Researcher: The target is an ANTAR domain-containing protein from Actinomycetes.

Target sequence: MAPEVPAGDQLMTVFARMGGLLLSEDTVGSTLTLLTSVATHAVPRAAGAGVTLTGSGGGPQSVAASGPLVLTADALQYQLDEGPCLAAWADRAVVRADDLGAEDRWPRWTPAARAAGVHAVVSAPLVAGDAAVGALKVYGASPGAFTTGDEHVLALLAAQAAVLVTNVQSYRRAGRLGEDLRATLRRRDVVNQAKGVIMGRDGTTEEAAFAHLLALAHRDGVSVHDAATRLVTGAHRRTR

Starting minibinder: SDFADNGMSLLSSLSSELTHDRLDEVMRLVVEHFREDDPRQIEVLRRKIIASGSERLLELFRKYT

Predicted complex (target, then binder):
Amino acid sequence: MAPEVPAGDQLMTVFARMGGLLLSEDTVGSTLTLLTSVATHAVPRAAGAGVTLTGSGGGPQSVAASGPLVLTADALQYQLDEGPCLAAWADRAVVRADDLGAEDRWPRWTPAARAAGVHAVVSAPLVAGDAAVGALKVYGASPGAFTTGDEHVLALLAAQAAVLVTNVQSYRRAGRLGEDLRATLRRRDVVNQAKGVIMGRDGTTEEAAFAHLLALAHRDGVSVHDAATRLVTGAHRRTR
Amino acid sequence: SDFADNGMSLLSSLSSELTHDRLDEVMRLVVEHFREDDPRQIEVLRRKIIASGSERLLELFRKYT
Repeated sequence: MAPEVPAGDQLMTVFARMGGLLLSEDTVGSTLTLLTSVATHAVPRAAGAGVTLTGSGGGPQSVAASGPLVLTADALQYQLDEGPCLAAWADRAVVRADDLGAEDRWPRWTPAARAAGVHAVVSAPLVAGDAAVGALKVYGASPGAFTTGDEHVLALLAAQAAVLVTNVQSYRRAGRLGEDLRATLRRRDVVNQAKGVIMGRDGTTEEAAFAHLLALAHRDGVSVHDAATRLVTGAHRRTR
Repeated sequence: SDFADNGMSLLSSLSSELTHDRLDEVMRLVVEHFREDDPRQIEVLRRKIIASGSERLLELFRKYT
């Protein structure tokens, strides 16, 4: 028994009302992405921006990265257990390096980051009360990319990100709505994969594919993530 | 709080710190973000900007709406 998928506008209205939790999680992720997008535009010589948070395993993780340069430079910090974002987080202070060619604070990270194309960095801690919960950074592709004014703008953006992240953490403790922020970002990946499967199979738009996925989740009494996981990993024979 | 509260908080924090050209670009990004994610919140943001009394933010907001 496979119920007919309702008309797109009506279906989207129904599932928007029923999927309020997913929209809250999407709101947090999209707001962090707004903040890193603002960073790259308000700091015009930024080659990329991103946020470092604690992952569910307790180690640092990149979120809301604007592009692959950020992911690479971040991963090098975490692999080497040193770098400007880890330093900003630990010290609860803005960390700035104007020229990685003359930088000696991070003897392993610095040459690796330079090889990847990073020549300048500003990293501001996400401070909420007495605790640092992460860092927001911009990377520059040229020495001297950043000014003291850019550093100040980044600190203001980091303060906004800190409030957002702290509110999400408090919300999870109080009500169990939503999952670990980092887990939510990983779940978006499998949902995007499921949308791609539906789009490729049925020739539909991304919005229609998402509405189809919501309808499957509702019909089966499971989360959107579980419906997506079933579609990607086990229920769909054509991709094997 | 909601998208409009977050947008207003961001704009307020940056308004006194950015040049006109940078704030203009930030306003564009904020409005485009709301249009993509929840266009109903643009009117809520407009009301918050008016309530703030900032003519600078209102002028920039009108440019992109």

Modeller: All structures and effects discussed here come from computation, not experiment.

Researcher: Binder L14, in helix 1, only grazes target V38, L156 and L157. Does L14Y bring about stronger predicted binding than the start?

Modeller: No, predicted binding weakens sharply. The complex cannot be placed reliably, so tyrosine's contacts are unknown. Its ring may be too bulky for this hydrophobic patch. The start remains our template, the design that receives the next substitution.

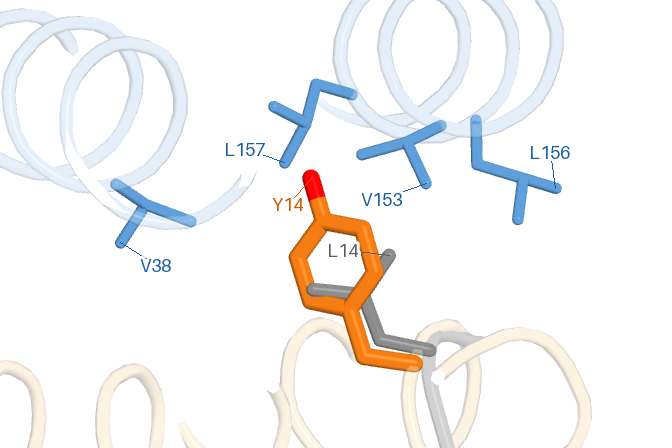
L14Y laid onto the starting pose, with the old side chain gray, the new one orange, and target V38, V153, L156 and L157 blue. The close-ups each come from a single predicted structure, whose polar contacts are dashed; the description keeps to bonds found in a majority of the models.

Researcher: Binder E17, also in helix 1, rests against target H152. Does the E17Y design retain less predicted affinity than the template?

Modeller: No, it is expected to retain about the same. Tyrosine keeps that contact and adds target L156, without evident benefit. E17 stays.

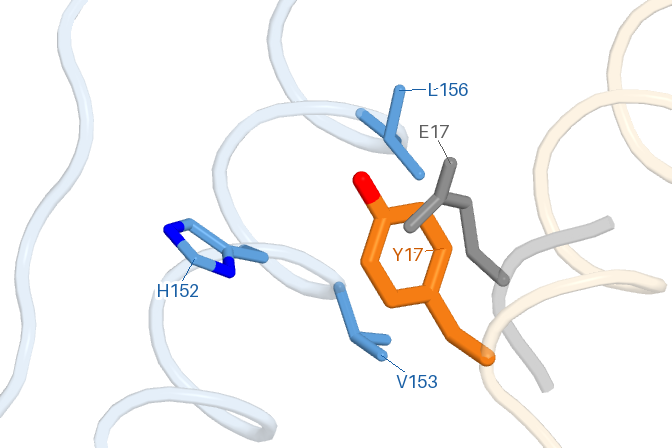
E17Y beside target H152, V153 and L156.

Researcher: Binder D2, at the start of helix 1, has no consistent target contact. How does binding shift, if at all, with D2F?

Modeller: It shifts upward in the prediction. Phenylalanine lies against target L164, while binder F3 loses target T27 and binder E25 loses target H41. A nonpolar ring probably suits this surface better than a carboxylate. D2F enters the template.

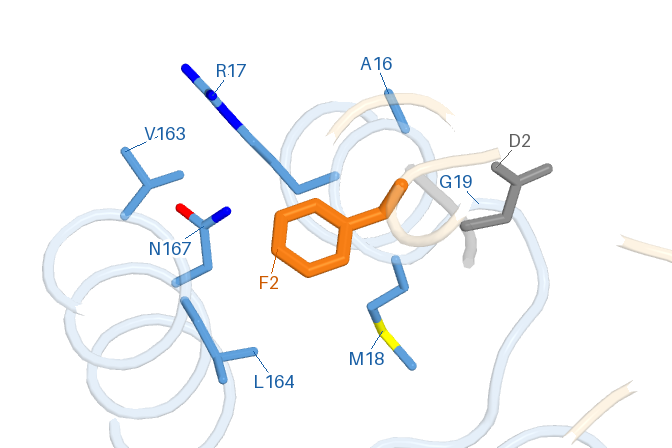
D2F near target M18, V163 and L164.

Researcher: Binder F2 now touches target L164, and binder R22, in helix 2, touches target P44. Evaluate F2D with R22T against the template.

Modeller: The pair probably underperforms it by a wide margin, and no dependable pose emerges. Losing the ring, the long arginine or both could be responsible; this design cannot separate them. Neither substitution is kept.

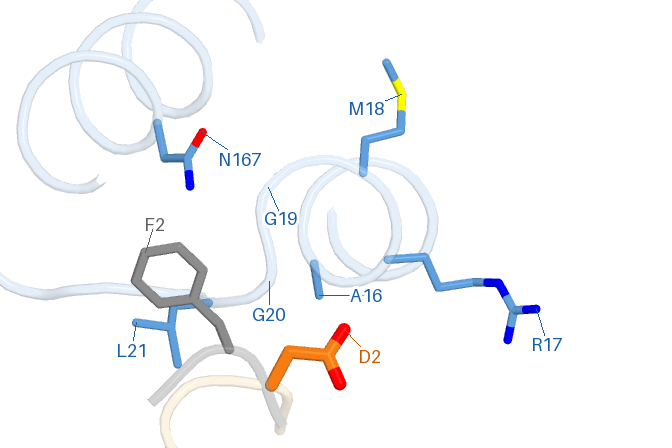
F2D near target R17, M18 and L21.

Researcher: Binder H33, in helix 2, sits against target S30 and L34. Tell me plainly whether H33N helps or harms.

Modeller: It harms predicted binding. Asparagine holds target L34 but loses S30, although binder F3 regains target T27. Histidine's ring likely covers this stretch of helix better than a small amide. H33 stays.

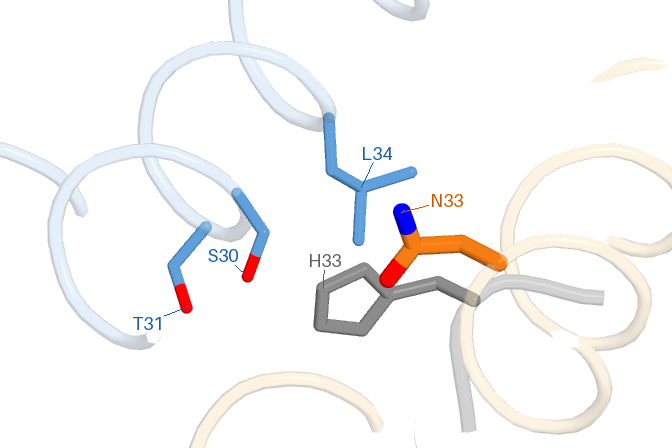
H33N beside target S30, T31 and L34.

Researcher: Binder F34, in helix 2, makes no lasting contact with the target. Does F34I give stronger binding than the template?

Modeller: Yes, much stronger binding is predicted, and this becomes the template. Isoleucine makes no lasting contact either. Elsewhere, binder F2 and F3 gain target T27, and binder S9 gains a backbone hydrogen bond with target Q160, while binder E17 loses its hydrogen bond to target H152. The effect seems indirect, perhaps through how the binder's helices settle together.

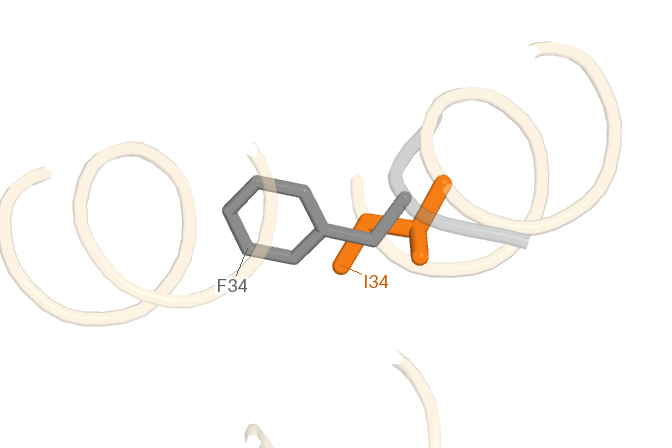
F34I, with no target residue close enough to draw.

Researcher: Binder L10, in helix 1, contacts target L34, L35 and Q160. Does the L10I design retain less affinity than the template?

Modeller: No, it is predicted to hold more. Isoleucine keeps both target leucines and gives up Q160. The contacts alone don't explain the gain, though branching nearer the backbone may fit better. L10I is carried forward.

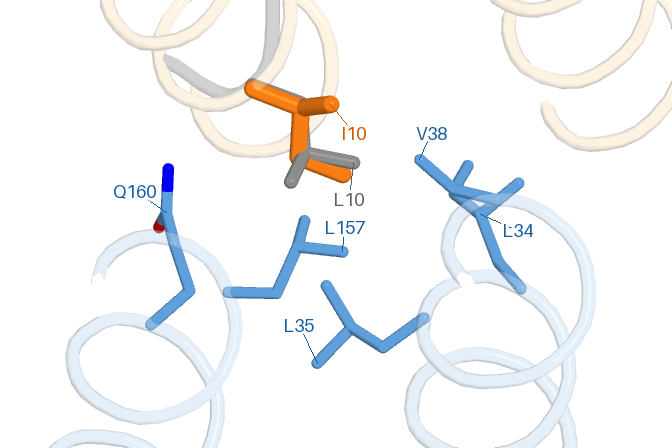
L10I among target L34, L35, V38 and Q160.

Researcher: In this template, binder F2 nestles against target M18, L23, T27 and T31. Can you tell me how binding shifts with F2D alone?

Modeller: Computed binding shifts steeply downward. Aspartate merely brushes target L22, L23 and T27. Binder N6 gains target T31 and binder I10 gains target V38, but these apparently cannot replace a ring on a largely nonpolar patch. F2 stays.

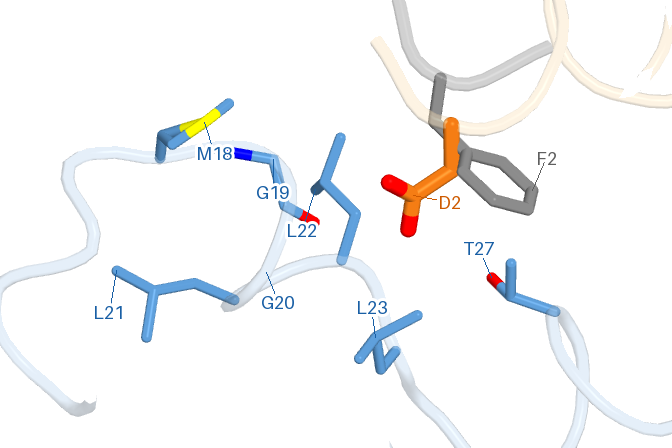
F2D near target M18, L22, L23 and T27.

Researcher: In binder helix 2, R28 skims target H41, while binder L29 lies across target S37, V38 and H41. Evaluate R28T with L29Q.

Modeller: This design probably matches the template. Threonine has no regular contact, and glutamine touches only target H41, to which it hydrogen-bonds. Binder I10 gains target V38, binder V26 gains target A42, and binder F2 loses target M18. Gains and losses may cancel. Neither substitution is kept.

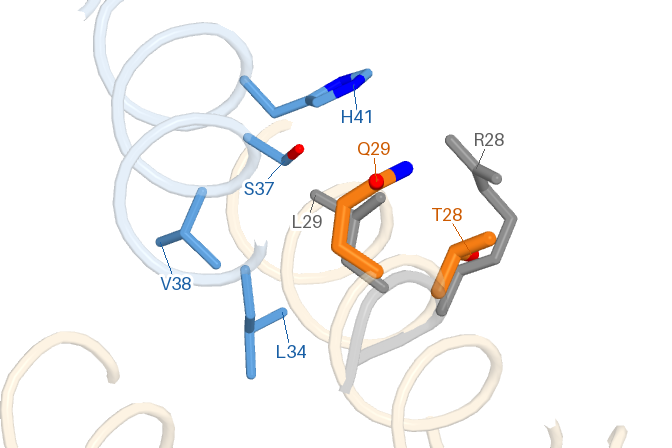
R28T and L29Q beside target S37, V38 and H41.

Researcher: Binder F2 still meets target M18, L23, T27 and T31. Plainly, does F2S help or harm?

Modeller: It greatly harms modelled binding. Serine finds no stable contact, though binder N6 picks up target T31. Since serine is neutral, aspartate's charge was probably not the whole problem: the missing hydrophobic bulk seems to matter. The template is unchanged.

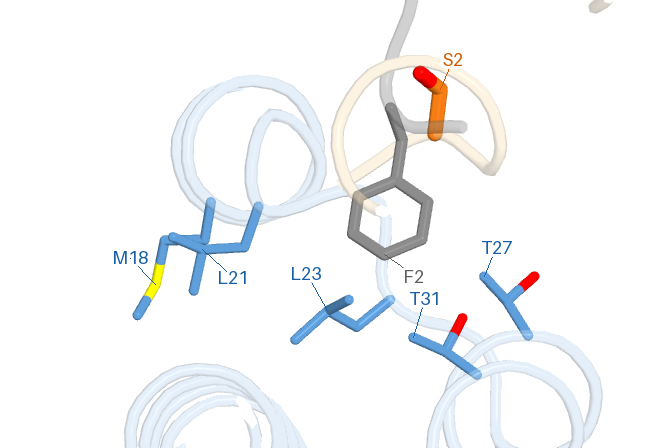
F2S near target M18, L23, T27 and T31.

Researcher: Binder S1, in the terminal loop, lightly touches target L21, and binder F2 has those same contacts. Does S1F with F2R bring about stronger binding?

Modeller: No, predicted binding weakens greatly. The new phenylalanine only grazes target L22, L23 and T27, and arginine leans on target L22. Binder F3 and N6 gain contacts with target S30 and T31, respectively, while binder E25 and L29 lose target H41 and S37. A ring one position earlier apparently cannot stand in for F2, at least beside arginine. Both are dropped.

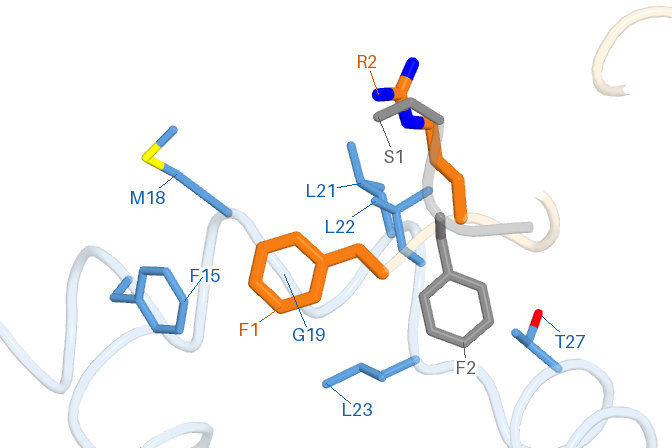
S1F and F2R near target L21, L22, L23 and T27.

Researcher: Binder V30, in helix 2, just reaches target L34. Does the V30F design retain less affinity than the template?

Modeller: Yes, far less is predicted. The ring presses on target V38. Binder F2 trades target M18 and T27 for L164, and binder F3 trades target T27 for T31 and L34. The added bulk probably pushes the binder out of position. V30 stays.

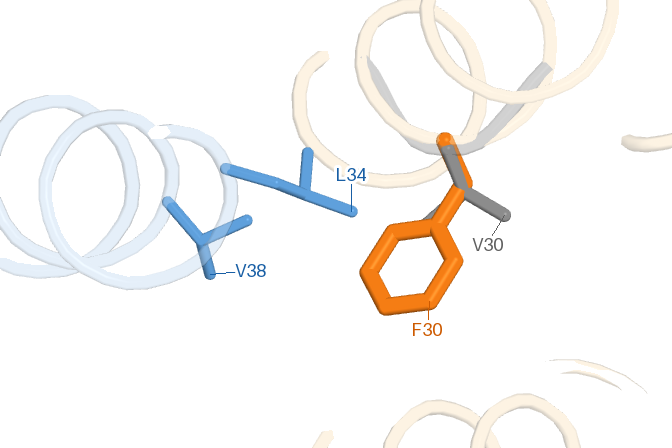
V30F beside target L34 and V38.

Researcher: In helix 2, binder E25 rests on target H41, and binder D37 has slight contact with target S30. How does binding shift, if at all, with E25A and D37N?

Modeller: Predicted binding shifts upward, and both join the template. Alanine and asparagine keep those contacts, and binder I10 gains target V38. Removing negative charge or alanine's preference for helices might help, but neither substitution can be credited alone.

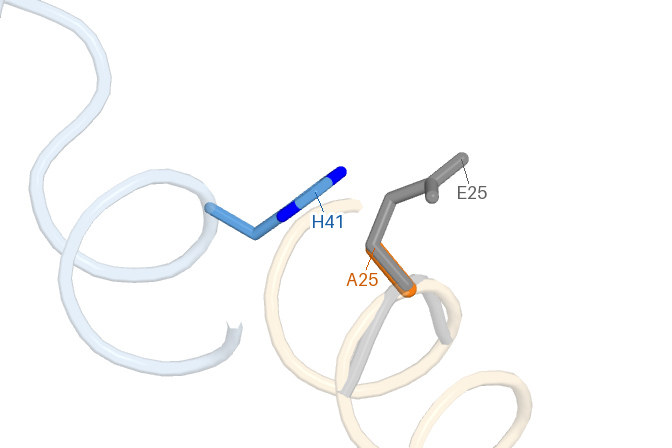
E25A beside target H41.

Researcher: Binder R22 lies against P44 in a target loop. Evaluate R22V against the template.

Modeller: It probably underperforms by a large margin. Valine touches target A42 instead. Binder S13 loses its hydrogen bond to target Q160 and binder A25 loses target H41, although binder L14 gains target L157. Valine is likely too short to reach the proline, which may also apply to the earlier threonine. R22 stays.

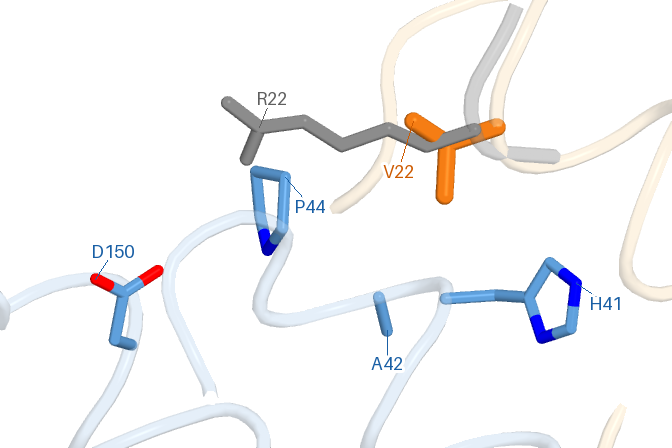
R22V near target H41, A42, P44 and D150.

Researcher: Binder E17 still touches target H152. Tell me plainly whether E17Y helps or harms in this template.

Modeller: Neither, really, according to the prediction. Tyrosine again touches target H152 and L156, suggesting that this position tolerates either side chain. E17 stays.

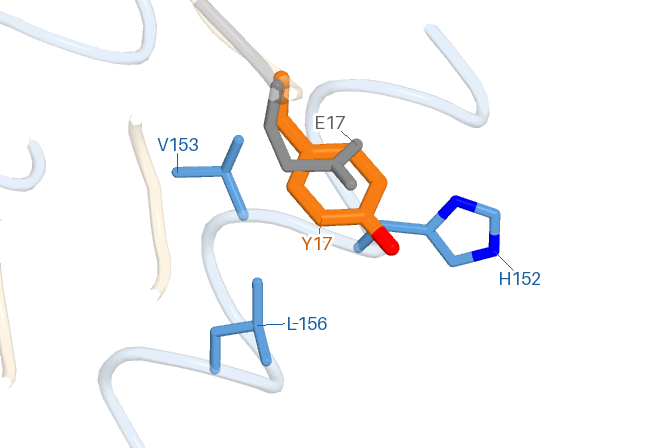
E17Y beside target H152, V153 and L156.

Researcher: Which design is best overall?

Modeller: The one carrying D2F, L10I, E25A, F34I and D37N. It is predicted to bind far better than the start, with a confidently modelled interface.

Final sequence: SFFADNGMSILSSLSSELTHDRLDAVMRLVVEHIRENDPRQIEVLRRKIIASGSERLLELFRKYT

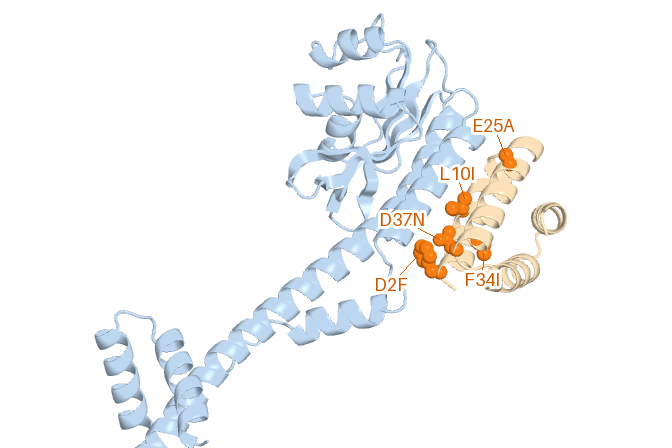
The final complex, with the target pale blue, the binder pale orange, and side chains that differ from the start as orange spheres.

Researcher: What does this target want from a binder?

Modeller: The predictions favor a closely fitted hydrophobic face. Binder F2 covers target L21, L23, T27 and T31, and binder I10 meets target L34, L35 and V38. Binder L14 rests on target V153 and L156, while binder V26 and L29 share target V38.

Around that face, they favor binder R22 reaching target P44, and binder H33 covering target S30, T31 and L34 while hydrogen-bonding to S30. Binder S9 and S13 hydrogen-bond to target Q160, though neither is varied here. Isoleucine is preferred over phenylalanine at binder position 34, and A25 with N37 is favored as a pair.

On the binder, the predictions argue against small polar or charged residues at 2, large aromatics at 14 and 30, and shorter side chains at 22 and 33.